# Editing a nanobody against an anti-sigma factor antagonist

The target was the anti-sigma factor antagonist of a Leptospiraceae bacterium.

Target sequence: MKDEDLDFTTEERARHKVVKLKGKLILHNVEQFRKEFFELLDQDAKAVLFDLEDLKFVDSSGIGLLIQLQRKMAAAGRDIVLMNLNDHVRQLFQVSGLDRVFKITTEDDLPE

Starting nanobody (VHH), numbered sequentially along the chain: QVQLVETGGGLVQPGGSLRLSCAASGFSFDVILIGWARQVPGKGLEWVSYILVDVFIFYQDSVKGRFTISRDNAKSTVYLQMNSLKPEDTAVYYCATLFQARGSPEFTLSWGQGTQVTVSS

This is the structural model for those sequences.
Amino acid sequence: MKDEDLDFTTEERARHKVVKLKGKLILHNVEQFRKEFFELLDQDAKAVLFDLEDLKFVDSSGIGLLIQLQRKMAAAGRDIVLMNLNDHVRQLFQVSGLDRVFKITTEDDLPE
Amino acid sequence: QVQLVETGGGLVQPGGSLRLSCAASGFSFDVILIGWARQVPGKGLEWVSYILVDVFIFYQDSVKGRFTISRDNAKSTVYLQMNSLKPEDTAVYYCATLFQARGSPEFTLSWGQGTQVTVSS
Repeated sequence: MKDEDLDFTTEERARHKVVKLKGKLILHNVEQFRKEFFELLDQDAKAVLFDLEDLKFVDSSGIGLLIQLQRKMAAAGRDIVLMNLNDHVRQLFQVSGLDRVFKITTEDDLPE
Repeated sequence: QVQLVETGGGLVQPGGSLRLSCAASGFSFDVILIGWARQVPGKGLEWVSYILVDVFIFYQDSVKGRFTISRDNAKSTVYLQMNSLKPEDTAVYYCATLFQARGSPEFTLSWGQGTQVTVSS
């Protein structure tokens, strides 16, 4: 990812891919991230786990991207799992009910 | 400041319809969610329907298939079309928005003054 506001790293595991986001997921970088994410999908990952521990900021474009990715993955029979939401994002998910749309887990519940 | 003004409430018989409107103004920030909650007598506030980030639409199970949320092209007004109304739908309906000031990680929930919907014969 070549953006000053967003960086991400990936880790391959047996049954899923971990994508760790760092910085800000916002309007000017969501399309670049969308493109790079779909390049990751070509590796036949069954599930993608987003580690959001270091995601300091997300705007409406970033939230919209996450929803669109979840819908695309679900249509292909694959999962998006979110973990380590910060307090602001967790509160948003609770208020909006997005915690019923996404699978949200702790690091202790990582699939084997 | 965000201002939300609801209109369209009133008295209607069971099986009838109403259309609620919410005019929103004062935006200099990022709207995350806009929609409708209701205060049923003797109960707390509950979400009825909302549009989240222009992508996801939520409906409470008790209103699915009967209520439809929509937004006009100017995106300053949100509507709730309520069909097949039941006495259980009697409530004060509030327009609500969840928004984020530019550069702030915080989300703020703001409410209108409410409009009464009464479903009774």

All structures and binding outcomes described here were predicted, and none was measured.

## CDR2 and CDR3 against the target helices

The first design carried L52F in CDR2. Our calculations indicated that this edit strongly disfavored complex formation. L52 had nestled against target I67, S96 and L98, whereas the variant could not be placed reliably on the target. The larger, rigid ring probably did not fit the space that leucine had filled. The starting nanobody remained the incumbent, the best design so far and the basis for the next edit.

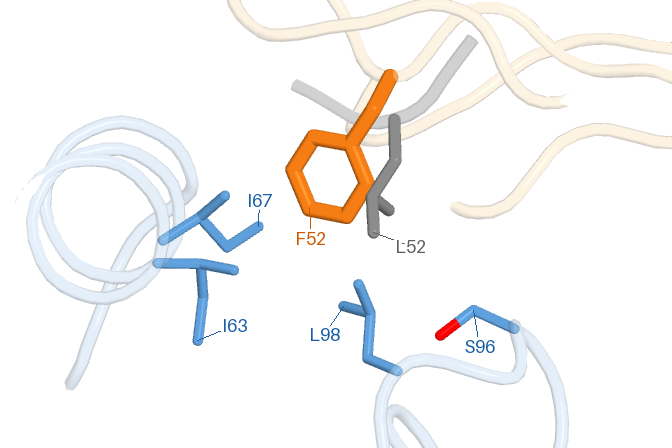
L52F beside target I63, I67, S96 and L98, with the old side chain gray, the new one orange and target residues blue. The close-ups each come from a single predicted structure, whose polar contacts are dashed; the discussion ignores those that don't recur across predictions.

The F107L variant's affinity was estimated to be lower than the incumbent's. In CDR3, F107 had spanned target I63, H88 and L92. No dependable model of the new complex emerged, but leucine, though also hydrophobic, may have been too small to replace the ring.

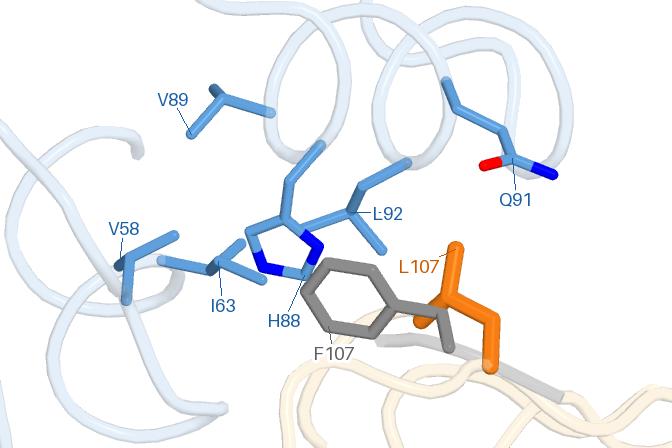
F107L with target I63, H88, L92 and their neighbors.

The predicted effect of P105N was a sharp drop in affinity. P105 had rested against target H88, and with asparagine the binding geometry became uncertain. Because proline restricts the backbone, the edit may have loosened CDR3 as well as removing a nonpolar contact.

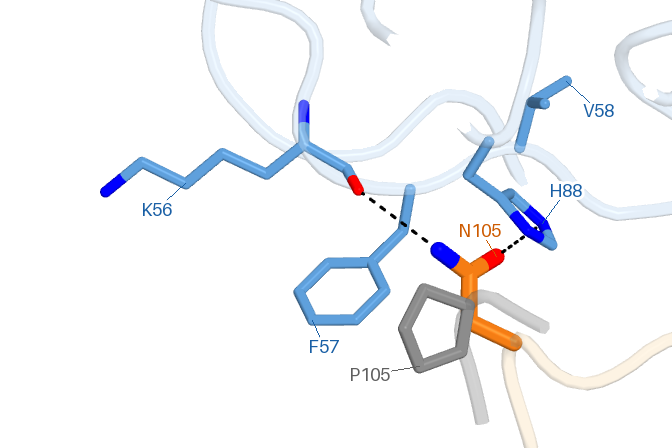
P105N near target K56, F57, V58 and H88.

After V55G, modelled binding deteriorated. V55 had touched target I67 and Q68, and its backbone had hydrogen-bonded to target R71. The variant's placement was unclear, but glycine offers no side chain for packing and may have made CDR2 too flexible to hold that bond.

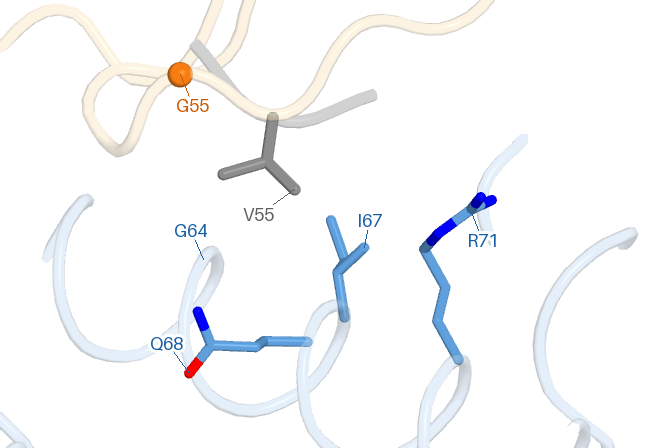
V55G alongside target G64, I67, Q68 and R71.

Calculations on P105A indicated that it disfavored complex formation, though less severely than asparagine had. The model was too uncertain to show whether the contact with target H88 survived. A small nonpolar side chain was apparently no substitute for the proline ring, and the starting sequence stayed in place.

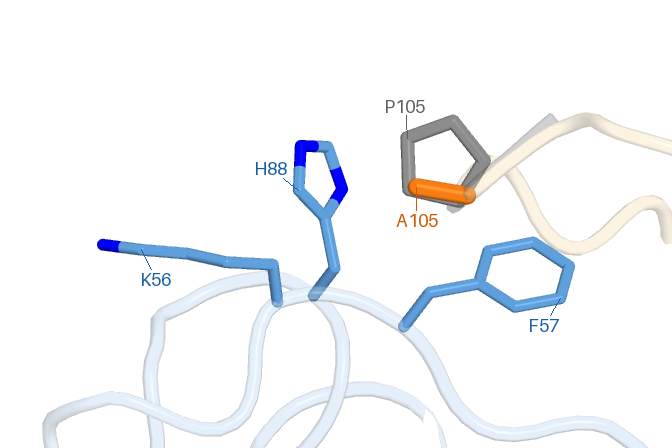
P105A next to target K56, F57 and H88.

## CDR3 around target F57 and H88

The G103Y variant's affinity was estimated to be higher than the incumbent's. Glycine and tyrosine both only grazed target F57, so the contacts did not explain the gain. One possibility is that replacing glycine narrowed the range of shapes open to the loop. This design became the incumbent.

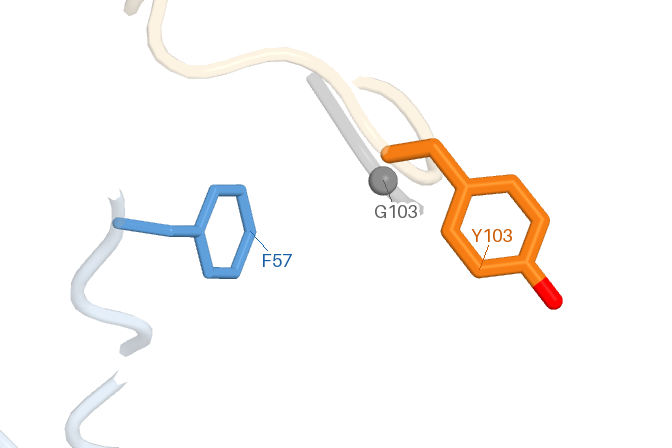
G103Y beside target F57.

Tried again with Y103 present, F107L was predicted to lower affinity greatly. Leucine kept the contact with target L92 and met Q91, but lost I63 and H88. The nanobody also shifted, so that its Y50 and L52 no longer lay against target S96, nor its V53 against target G64. The ring therefore seemed to help position CDR2 as well as its own loop.

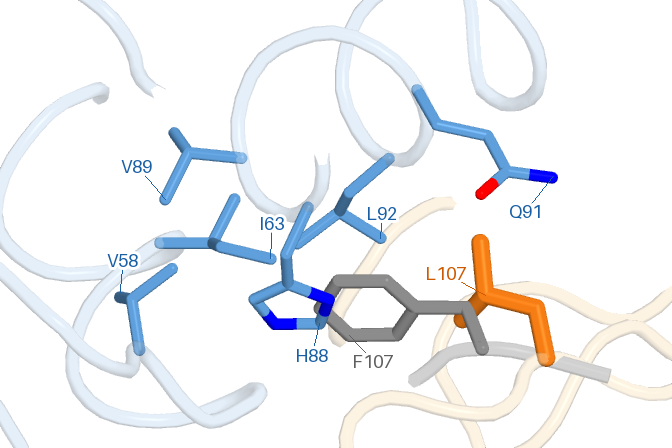
F107L among target I63, H88, Q91 and L92.

Computed binding improved after S104T. Like serine, threonine made only glancing contact with target F57, leaving no new interaction to account for the result. Its branched side chain may have steadied the loop while preserving a hydroxyl group. The edit was carried forward with G103Y.

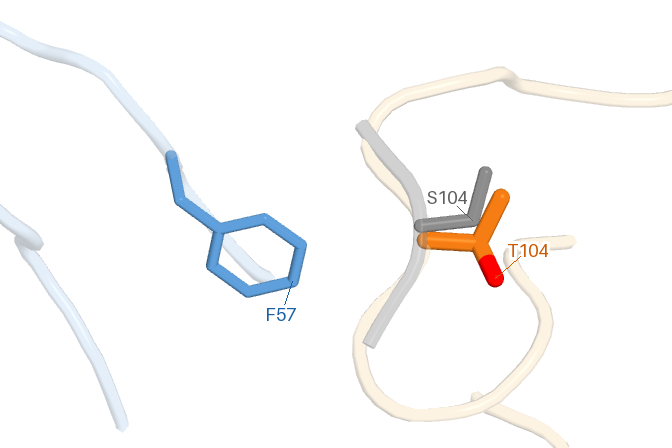
S104T near target F57.

For P105H, the calculations indicated that complex formation was strongly disfavored. Proline's fit against target H88 gave way to a complex with no well-defined arrangement. Histidine has a ring, but one that does not tie back into the backbone, which again suggested that proline's constraint mattered.

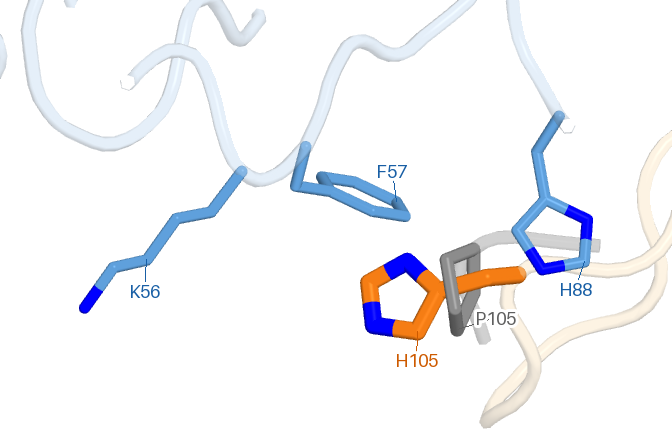
P105H with target K56, F57 and H88.

## The three loops along the helical surface

In CDR1, the L33M variant's affinity was estimated to be close to the incumbent's. Both leucine and methionine lay against target S96, so either nonpolar side chain appeared able to supply this contact. The incumbent kept L33.

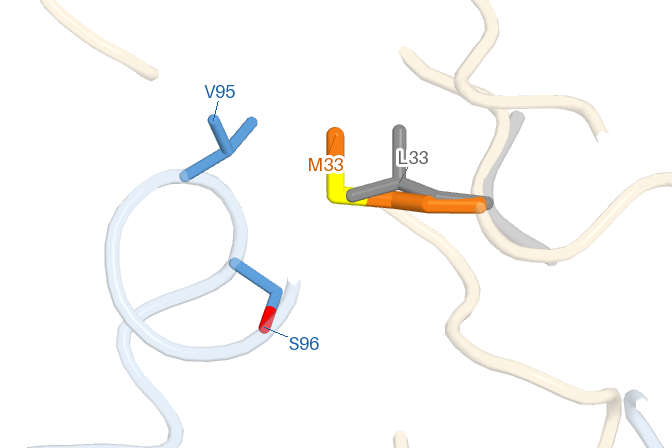
L33M alongside target V95 and S96.

What P105S did, according to the prediction, was to reduce affinity steeply. No trustworthy structure showed what became of the contact with target H88. Since serine is small, as is alanine, crowding alone was unlikely to explain the losses at this position.

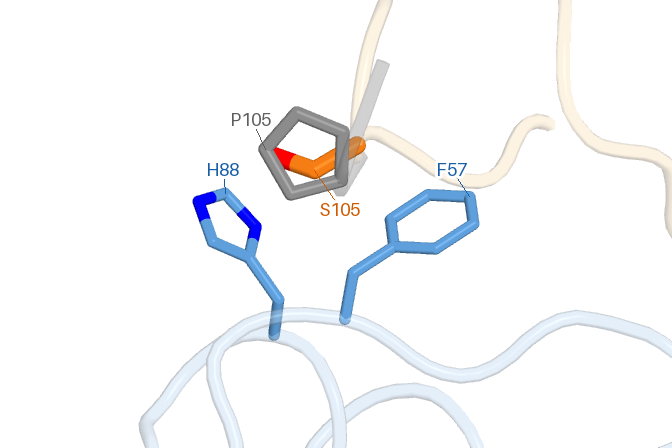
P105S beside target F57 and H88.

Following F56L in CDR2, predicted binding improved. In the incumbent, F56 had leaned on target R71, whereas leucine only skimmed target I67, R71 and V101. Lighter contact did not itself explain the gain, although a smaller side chain may have been easier to accommodate beside the helix. F56L joined G103Y and S104T in the new incumbent.

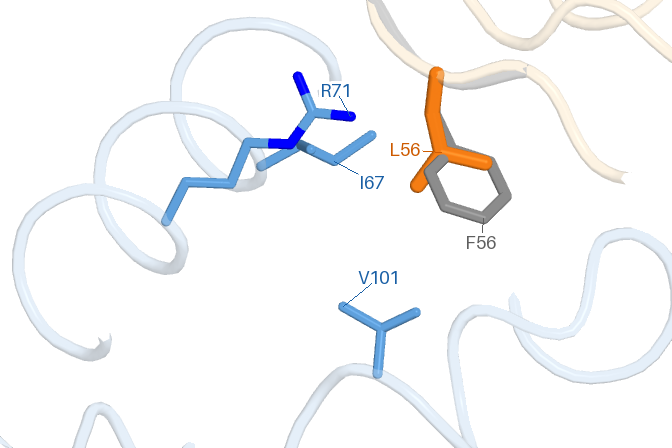
F56L near target I67, R71 and V101.

## CDR3 and CDR1 at the target loop and adjoining helices

Our calculations indicated that Y103H was about neutral toward complex formation. Histidine brushed target F57 much as tyrosine had. This fitted the idea that the earlier gain came from replacing glycine rather than from chemistry unique to tyrosine, although only ring-bearing replacements were tried. Y103 was retained.

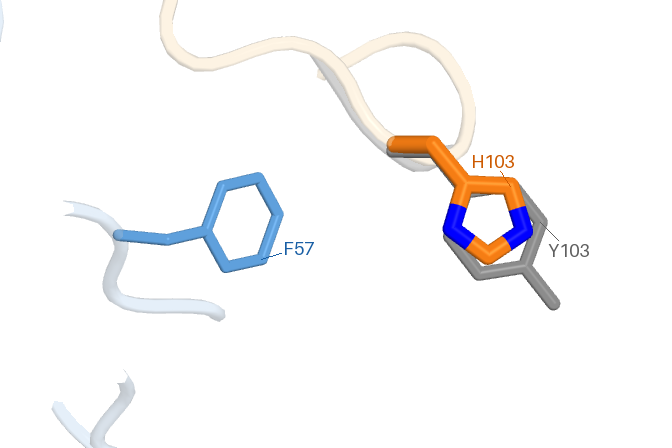
Y103H next to target F57.

The P105L variant's affinity was estimated to be far below the incumbent's. Leucine contacted both F57 and H88 of the target, and its backbone formed a hydrogen bond to H88. Elsewhere, however, binder Q100 lost its hydrogen bond to the target V58 backbone, binder E106 lost its packing with H88, and binder L52 drew away from target S96. The local gains apparently came at the expense of the wider fit.

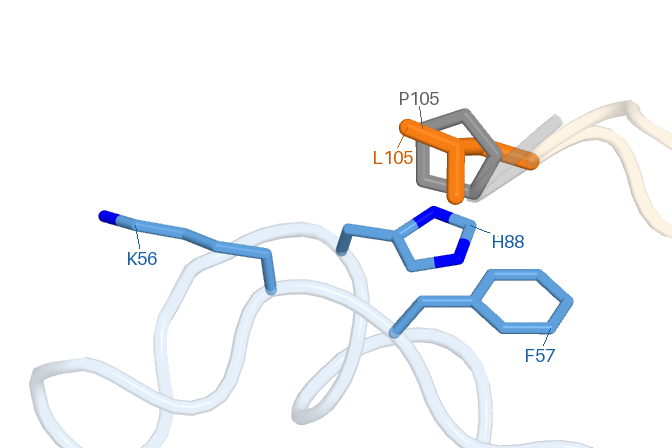
P105L among target K56, F57 and H88.

The computed effect of D30Y in CDR1 was a large fall in affinity. D30 had sat against target S60 and hydrogen-bonded to both its side chain and its backbone, despite the nearby negative charge of target D59. Tyrosine removed that like-charge pairing but lost the bonds and scarcely met S60. Although binder L56 settled more closely against target I67 and R71, the hydrogen bonds seemed to be worth more.

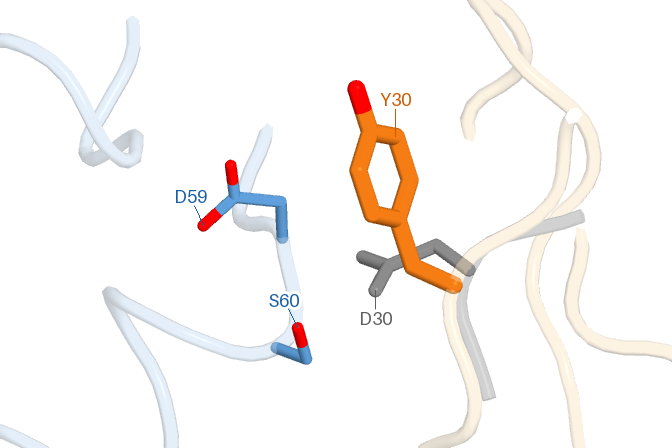
D30Y beside target D59 and S60.

Modelled binding deteriorated markedly after F107V. Valine retained the contact with target L92 but not those with I63 and H88. Binder L52 also lost its packing with target I67 and S96, and the backbone hydrogen bond from binder V55 to target R71 disappeared. As with leucine, shrinking this side chain appeared to unsettle CDR2, and the edit was discarded.

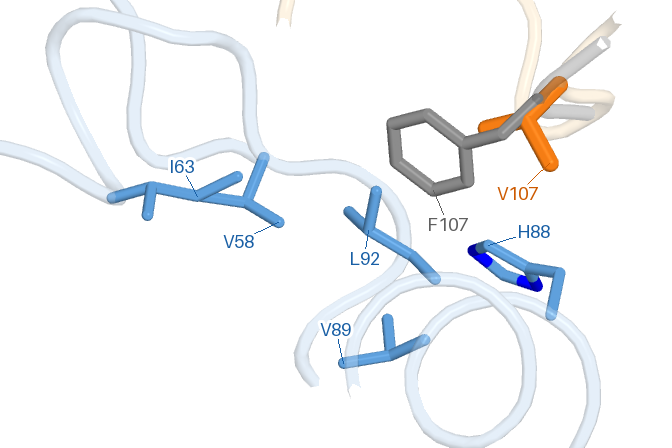
F107V with target V58, I63, H88, V89 and L92.

## The interface as a whole

The best design combined F56L, G103Y and S104T. It was predicted to bind far better than the starting nanobody, and its interface was modelled with confidence.

Final sequence: QVQLVETGGGLVQPGGSLRLSCAASGFSFDVILIGWARQVPGKGLEWVSYILVDVLIFYQDSVKGRFTISRDNAKSTVYLQMNSLKPEDTAVYYCATLFQARYTPEFTLSWGQGTQVTVSS

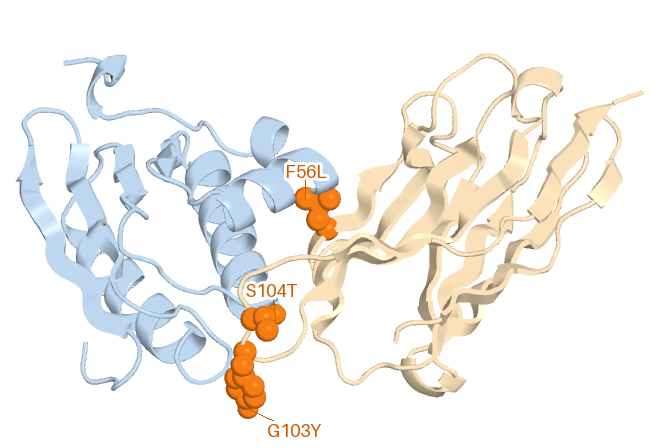
The final complex, with the target pale blue, the binder pale orange and the side chains changed by F56L, G103Y and S104T as orange spheres.

The predictions favored a binder that covered the target's hydrophobic helical surface with closely fitted side chains. On the nanobody, this meant phenylalanine at 107 to span target I63, H88 and L92, leucine at 52 against target I67 and L98, and valine at 55 beside target I67. Proline at 105 outperformed every replacement tried, probably by shaping CDR3, while aspartate at 30 provided a polar anchor at target S60. Binder W47, Y50 and Q100 added hydrogen bonds to the target backbone, and binder I32, V53 and L98 added nonpolar packing, though none of these was tested by editing.

The predicted gains came at lightly engaged binder positions, with leucine preferred at 56, tyrosine or histidine at 103, and threonine at 104. Position 33 accepted leucine or methionine. The changes to avoid were an aromatic ring at 52 or 30, glycine at 55, a smaller aliphatic side chain at 107, and the loss of proline at 105, even for a residue that made more contacts of its own.